Student: My starting design is an antibody Fv against the FAD assembly factor SdhE from Alphaproteobacteria.

Target: MTLDHMRLPGNRQAGGKMEEHEERLRKLRMRSWRRGIKEMDLILGPFSDSEIEAMSPADLDLYEVLLNENDQDLYPWITARFSGNHPGPEQFSALLDRVADFARDRLAKKN

Starting design: VH: EVQLQQSGPELVKPGASVKISCKASGYTSTNSKMNWMKQSPEKSLEWIGEIRTNTGSTTDNQKFKAKATLTVDKSSSTAYMQLKSLTSEDSAVYYCARDALKYWGQGTSVTVSS VL: DIVLTQSPASLAVSLGQRATISCRASESVSFGSIHFLQWYQQKPGQPPKVLIYAASKLASGVPARFSGSGSGTDFSLNIHPVEEDDIAMYFCQQDFSRPYTFGGGTKLEIK

Predicted complex (target, then binder):
Amino acid sequence: MTLDHMRLPGNRQAGGKMEEHEERLRKLRMRSWRRGIKEMDLILGPFSDSEIEAMSPADLDLYEVLLNENDQDLYPWITARFSGNHPGPEQFSALLDRVADFARDRLAKKN
Amino acid sequence: EVQLQQSGPELVKPGASVKISCKASGYTSTNSKMNWMKQSPEKSLEWIGEIRTNTGSTTDNQKFKAKATLTVDKSSSTAYMQLKSLTSEDSAVYYCARDALKYWGQGTSVTVSS
Amino acid sequence: DIVLTQSPASLAVSLGQRATISCRASESVSFGSIHFLQWYQQKPGQPPKVLIYAASKLASGVPARFSGSGSGTDFSLNIHPVEEDDIAMYFCQQDFSRPYTFGGGTKLEIK
């Protein structure tokens, strides 16, 4: 309680920034795991658990924009990359490559 | 458009090593994987392993882990496979391939003779 | 390792007829609707050439008389009508799980 009473607006900005970041990551992970297609859960969910914490702010913003796309578009954009094809908007191309590569490697790990 | 040029045939003695090259030309994306396969007359194709051309990171078929070493030279767009401690069972044609095994090199014949 | 069993090992077909080659996997090579199963043609002294990828998708430049079907563990390659240029070995290949594996091959001849 005493520490909370000592928090000034500017001081709260520093602490609030960290809490906002962690809450943002939690929400993005939830959006990644709760898709409209079961396979999309298994593609985006593990990716978000593993990869988004280390993303730059710009990459994280782009990931959030990607998650706004519906699964009927995302699914073929990502899964075509399993066969060496790269459809979808250019703005997402590198991110889609990264998501597909992660998913592909994860699926193939069982040796 | 994408072309894979492998090094020429090798005739080697048992116990020796050989290093096969695979040079890529044309469009080669930054996150591509180079795969290596073995084909002997009595057996189907066997996957040896893959190497990420941008990082050098490898994933090997356990069967070939002690036999084959995969490397890449990014500056020359060339992947290599070294086969060591050669025996007659290693006599085969070896292929490189990339882009989900869509593009294949012409093959490198390795003959191990006593 | 996933074992791919092709049948028949050898097939002789009259010009203009249908050739059907089967590939059975020891475990599923599918992730939802995505099938990690390819078909290759190989002529003597040449590397394999991809005909079909993702079980049923025709590779660029490959004639439409080649087709693929199947899912899970059971796959087929069809050639109709068979032409003289089709004399070759045919292989299925899975890249679902490492190590990636190939079928034993089917030799197609014209009778």

Numbering runs sequentially along each chain. How does the binder sit?

Tutor: Every structure and outcome here is computed, and none is measured. In CDR-L1, light-chain Phe31 rests against the target's Glu39, Leu42, Ile43 and Leu107. Its neighbors Ser33 and Ile34 meet target Tyr75, with Ile34 also reaching Thr79, while light-chain Phe36 lies against target Phe82 and Arg104. Salt bridges link light-chain Asp95 to target Arg104, light-chain Arg98 to Asp105, and heavy-chain Arg52 to Asp101. Heavy-chain Ala100 and light-chain Tyr53 touch target Ser83.

Student: With that as the template, would light-chain Phe36→Glu + Arg98→Val disrupt binding?

Tutor: Yes, predicted binding is severely disrupted, and the variant has no reliable pose. Glutamate puts a charge where a ring met target Phe82 and Arg104, and valine cannot keep the salt bridge to Asp105. Either could contribute.

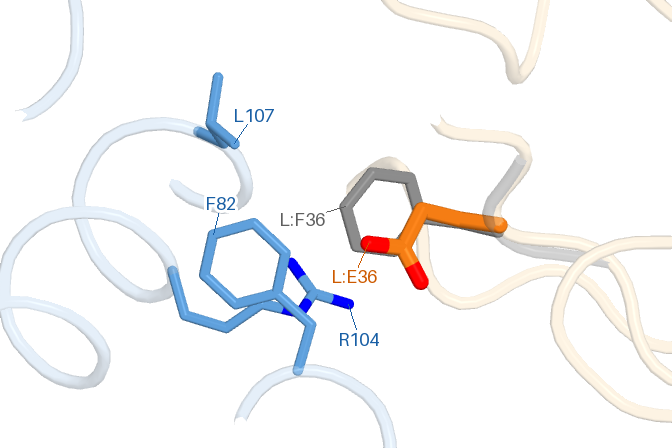
Light-chain Phe36→Glu is overlaid on the template's pose near target Phe82, Arg104 and Leu107, with the old side chain gray, the new one orange and target residues blue. The close-ups each come from a single predicted structure, whose polar contacts are dashed; the text follows the consensus of the predictions, so the two can differ.

Student: Would ordering heavy-chain Ala100→His + light-chain Phe31→Lys give me a better binder?

Tutor: No, a far worse one is predicted, with no trustworthy placement. Lysine probably suits the greasy patch of target Leu42, Ile43 and Leu107 poorly, and histidine may crowd Ser83, but their effects can't be separated.

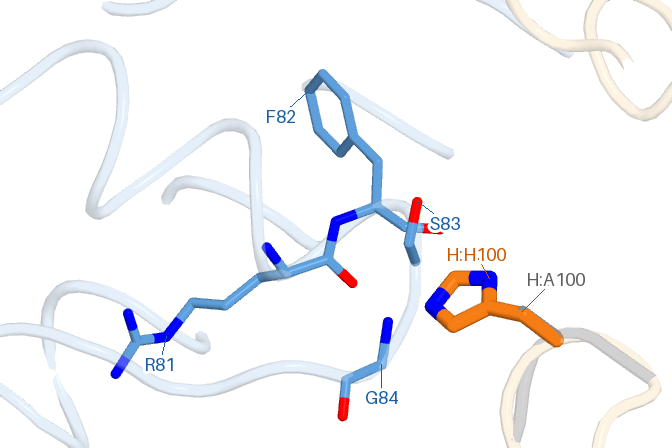
Heavy-chain Ala100→His is overlaid on the template's pose near target Arg81, Phe82, Ser83 and Gly84.

Student: Does heavy-chain Ser32→Lys + Ala100→Thr make it bind better?

Tutor: Yes, predicted binding goes up, and this becomes the template. Position 32, in CDR-H1, has no lasting target contact before or after, and Thr100, in CDR-H3, only grazes target Phe82 and Ser83. Hydrogen bonds appear elsewhere, from heavy-chain Thr30 to target His86 and from the light-chain Ser33 backbone to Tyr75, so the benefit may be indirect.

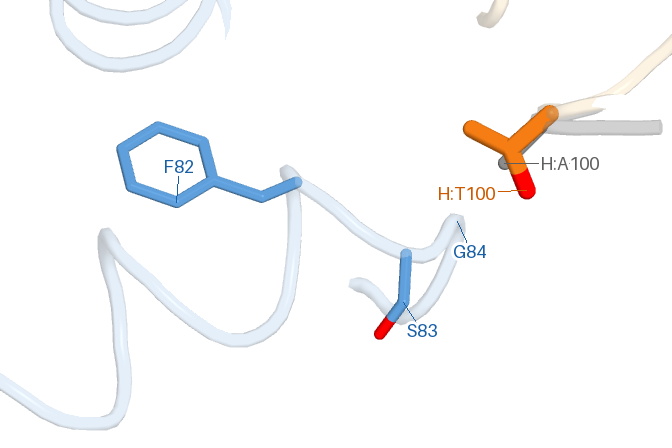
Heavy-chain Ala100→Thr is shown with target Phe82, Ser83 and Gly84.

Student: Does light-chain Ser33→Arg + Pro99→Leu strengthen or weaken the complex?

Tutor: It weakens it greatly in the model, leaving no dependable pose. Ser33 hydrogen-bonds to target Tyr75, where arginine may be too bulky. Pro99 only brushes target Lys110, but its rigid ring may shape CDR-L3.

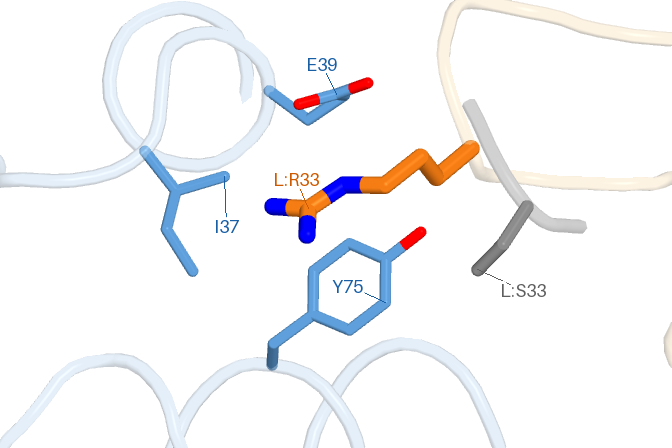
Light-chain Ser33→Arg is shown with target Ile37, Glu39 and Tyr75.

Student: Is light-chain Ile34→Ser + Pro99→Asp harmful or helpful?

Tutor: Very harmful, the prediction suggests. Small, polar serine merely skims target Tyr75, Thr79 and Phe82, giving up isoleucine's packing. Asp99 finds no steady partner, and light-chain Arg98 loses its salt bridge to target Asp105. Both variants lacking Pro99 fare badly, though each carries another substitution.

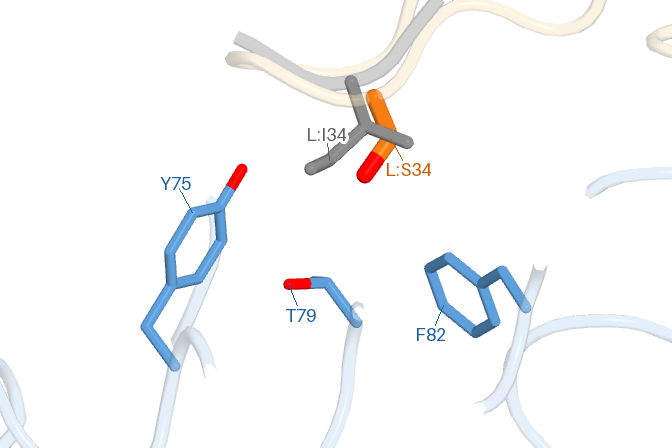
Light-chain Ile34→Ser is shown with target Tyr75, Thr79 and Phe82.

Student: Tell me whether light-chain Ser33→Asp + Ile34→Met affects binding.

Tutor: It seems to: predicted binding weakens. Asp33 still hydrogen-bonds to target Tyr75 and leans against it, but the backbone bond is gone. Met34 touches Thr79 without reaching Tyr75. This stretch of loop may prefer compact, uncharged side chains.

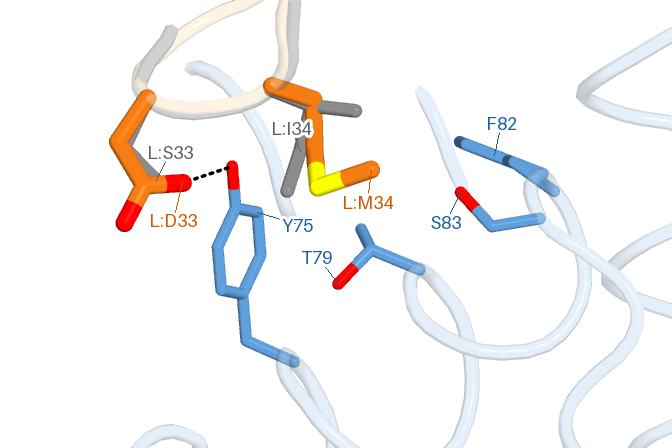
Light-chain Ser33→Asp + Ile34→Met is shown with target Tyr75, Thr79, Phe82 and Ser83.

Student: Would light-chain Tyr53→Phe + Tyr100→Asp disrupt binding?

Tutor: Yes, drastically, according to the prediction, which settles on no convincing pose. Framework residue 53 keeps its ring and loses only a hydroxyl beside target Ser83. Tyr100 hardly reaches target Arg104 and Ala108, so contacts explain little. Perhaps its ring supports CDR-L3 in a way aspartate cannot.

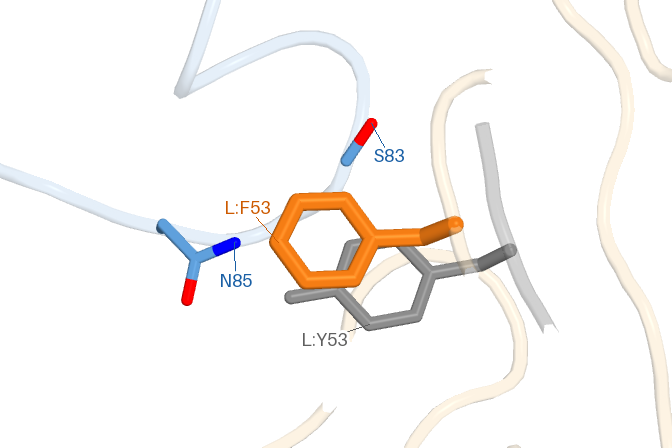
Light-chain Tyr53→Phe is shown with target Ser83 and Asn85.

Student: Would light-chain Arg98→Tyr + Tyr100→Phe give me a better binder?

Tutor: Yes, a better binder is predicted, and it takes over as the template. Tyr98 gives up the salt bridge to target Asp105, keeps the backbone hydrogen bond to Ala108, and lies across Ala108 and Lys109. Phe100 stays peripheral, while light-chain Ser97 now touches target Ala108. A ring against lysine's hydrocarbon stem may repay the lost charge pair, though neither substitution is isolated.

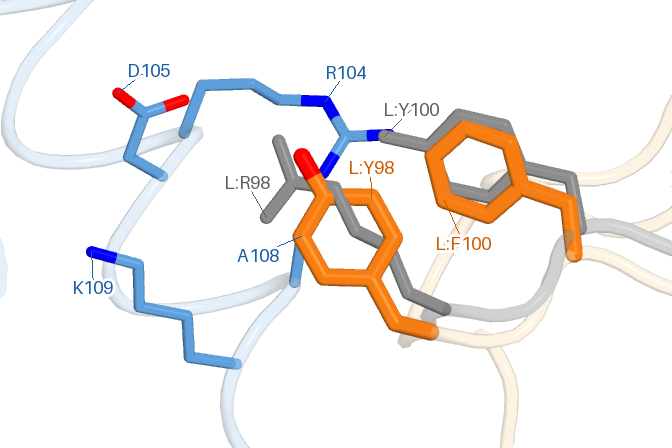
Light-chain Arg98→Tyr + Tyr100→Phe is shown with target Arg104, Asp105, Ala108 and Lys109.

Student: Does light-chain Phe36→Asp + Asp95→Asn improve binding?

Tutor: No, it is predicted to bind far worse, without a credible pose. Both partners of target Arg104 change: the ring beside it goes, and so does the salt bridge. Both variants with an acid at light-chain 36 lose their pose, which suggests that the surface by target Phe82 wants a nonpolar partner.

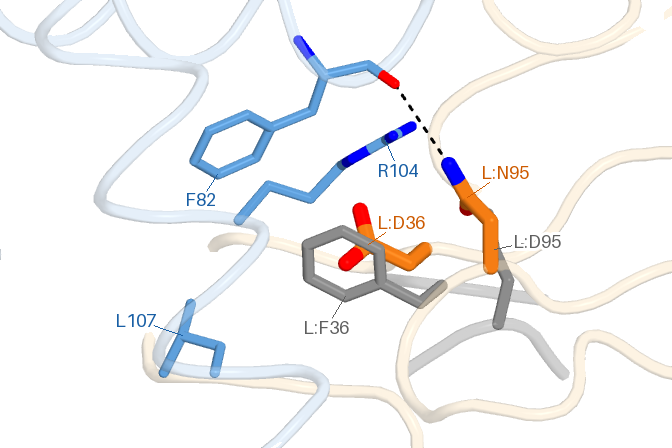
Light-chain Phe36→Asp + Asp95→Asn is shown with target Phe82, Arg104 and Leu107.

Student: Does light-chain Ser97→Asn + Tyr98→Phe strengthen or weaken the complex?

Tutor: The model says it weakens it. Asn97 trades contact with target Ala108 for a hydrogen bond to the Leu107 backbone, and Phe98 keeps tyrosine's contacts. Elsewhere, light-chain Ser33 loses its backbone bond to target Tyr75, and heavy-chain Glu50 comes near the like-charged target Asp105. These distant shifts may contribute, but the cause is unclear.

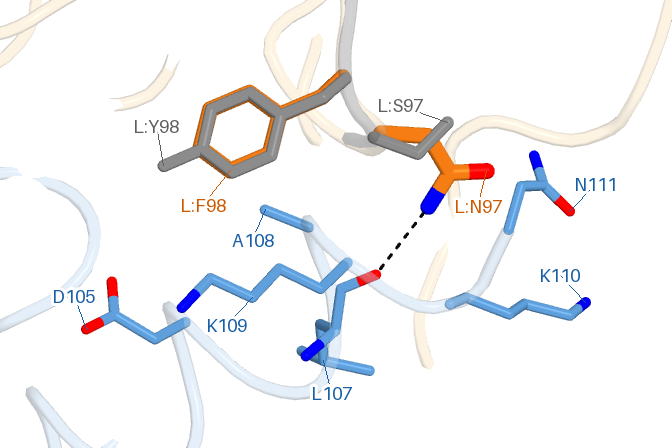
Light-chain Ser97→Asn + Tyr98→Phe is shown with target Asp105 and Leu107 through Asn111.

Student: Is heavy-chain Thr30→Val + light-chain Tyr98→Trp harmful or helpful?

Tutor: Neither, by the prediction, so the template stays. Val30 touches target His86 instead of hydrogen-bonding to it. Trp98 keeps tyrosine's contacts and extends to target Asp105, which heavy-chain Glu50 again approaches. Gains and losses may cancel.

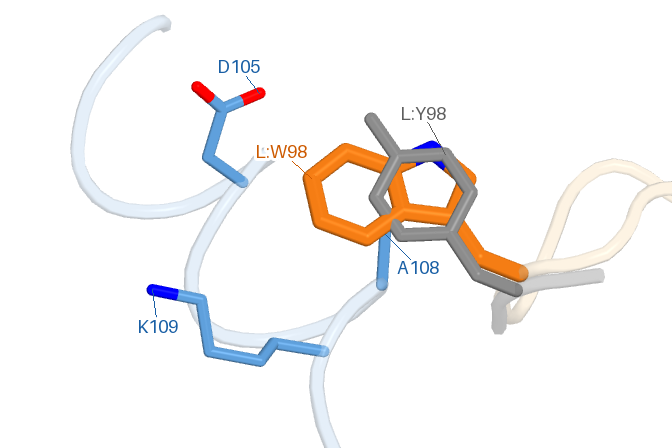
Light-chain Tyr98→Trp is shown with target Asp105, Ala108 and Lys109.

Student: Tell me whether light-chain Ile34→Val + Ser97→Arg affects binding.

Tutor: It seems to: predicted binding improves, making this the template. Val34 keeps the contact with target Thr79 that isoleucine had. Where serine touched target Ala108, Arg97 hydrogen-bonds to the backbones of Leu107 and Lys110 and rests along Lys110. Arginine's reach and hydrogen-bond donors plausibly suit the exposed carbonyls at this helix end, although valine may contribute too.

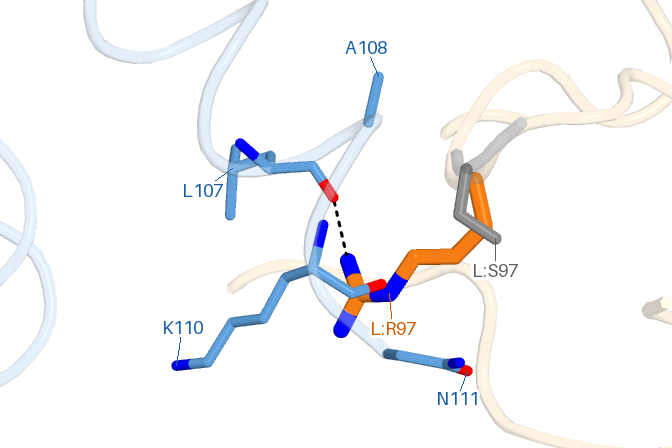
Light-chain Ser97→Arg is shown with target Leu107, Ala108, Lys110 and Asn111.

Student: Would light-chain Phe31→Leu + Tyr98→Trp disrupt binding?

Tutor: Yes, predicted binding drops. Leu31 retains target Glu39 and Leu107 but falls short of Leu42 and Ile43, while Trp98 sits as it did earlier. Hydrogen bonds to target His86, Ser83 and Tyr75 are lost, though light-chain Tyr53 gains one to target Asn85. Since tryptophan was tolerated in another pairing, the underfilled patch at 31 is the likelier cause.

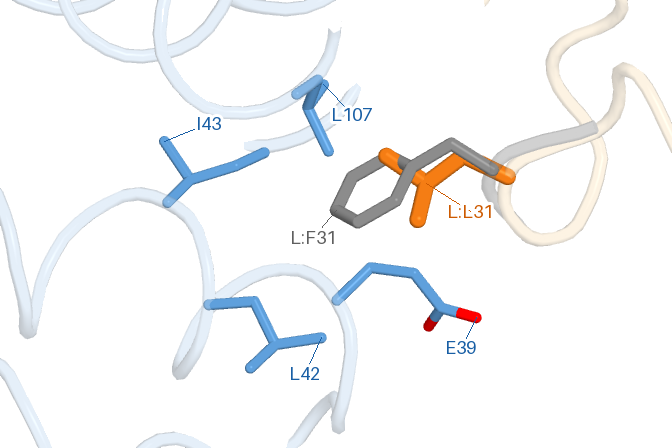
Light-chain Phe31→Leu is shown with target Glu39, Leu42, Ile43 and Leu107.

Student: Would light-chain Asp95→Tyr + Phe96→Gln give me a better binder?

Tutor: No, a worse one is expected. Tyr95 exchanges the salt bridge to target Arg104 for a hydrogen bond to Ser83, keeping its backbone bond to Arg104. Position 96 has only glancing contacts either way, but light-chain Arg97 loses its bond to target Leu107, hinting at a change in loop shape.

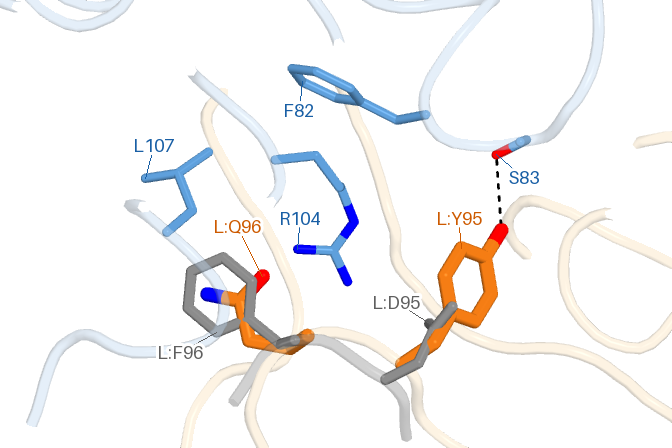
Light-chain Asp95→Tyr + Phe96→Gln is shown with target Phe82, Ser83, Arg104 and Leu107.

Student: Does heavy-chain Thr30→Pro + light-chain Asp95→Tyr make it bind better?

Tutor: No, predicted binding stays about the same, and the template stands. Pro30 rests on target His86 without threonine's hydrogen bond. Tyr95 makes the same exchange as before, and light-chain Phe96 gains a backbone bond to target Arg104, while light-chain Phe31 loses one to Tyr75. The salt bridge thus looks replaceable, which casts suspicion on Gln96 in the previous variant.

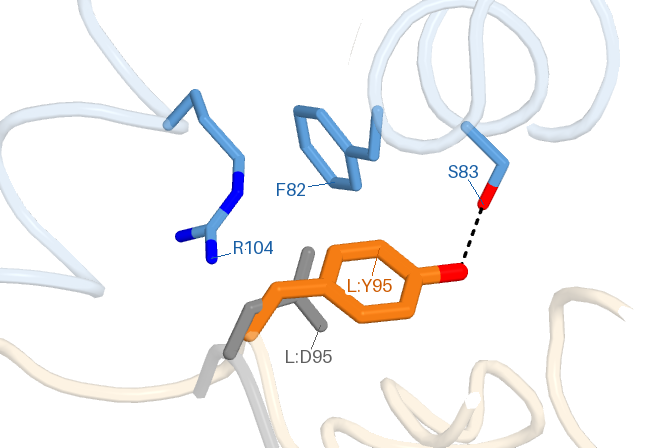
Light-chain Asp95→Tyr is shown with target Phe82, Ser83 and Arg104.

Student: Which design comes out best overall?

Tutor: The current template, which carries heavy-chain Ser32→Lys + Ala100→Thr and light-chain Ile34→Val + Ser97→Arg + Arg98→Tyr + Tyr100→Phe. It is predicted to bind far better than the start, with a confidently modelled interface.

Final design: VH: EVQLQQSGPELVKPGASVKISCKASGYTSTNKKMNWMKQSPEKSLEWIGEIRTNTGSTTDNQKFKAKATLTVDKSSSTAYMQLKSLTSEDSAVYYCARDTLKYWGQGTSVTVSS VL: DIVLTQSPASLAVSLGQRATISCRASESVSFGSVHFLQWYQQKPGQPPKVLIYAASKLASGVPARFSGSGSGTDFSLNIHPVEEDDIAMYFCQQDFRYPFTFGGGTKLEIK

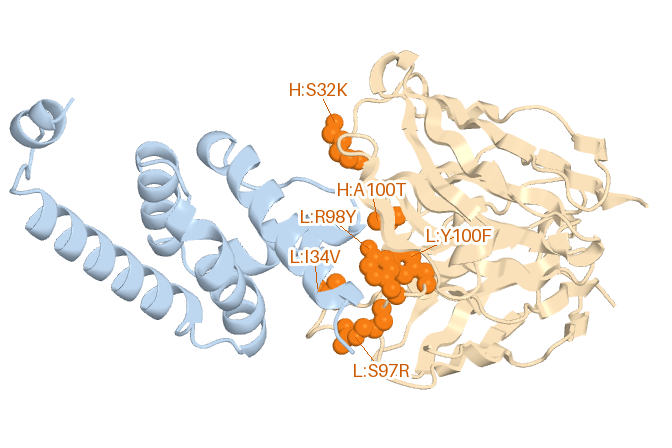
The whole final complex is shown with the target pale blue, the binder pale orange and side chains that differ from the start as orange spheres.

Student: So what does this target want from a binder?

Tutor: The substitutions came in pairs, so single-position lessons are inferences. On the light chain, the predictions favor phenylalanine at 31 for the target's Leu42, Ile43 and Leu107 patch, and at 36 for Phe82 and Arg104. They favor a small hydrogen-bonding residue at light-chain 33 for target Tyr75, and a branched nonpolar one at 34 for Thr79.

In CDR-L3, they favor arginine at 97 for the target backbone around Leu107 and Lys110, tyrosine or perhaps tryptophan at 98 over Ala108 and Lys109, and aspartate or perhaps tyrosine at 95 beside Arg104. Heavy-chain Lys33 and Arg52 supply positive charge for the target's Asp101 and Asp105 patch, while heavy-chain 30 tolerates some variety beside target His86.

The predictions argue against charges at light-chain 31, 33 and 36, and against shrinking the ring at 31. They also favor keeping light-chain Phe96, Pro99 and a ring at 100, which hardly touch the target but may hold the loop in shape.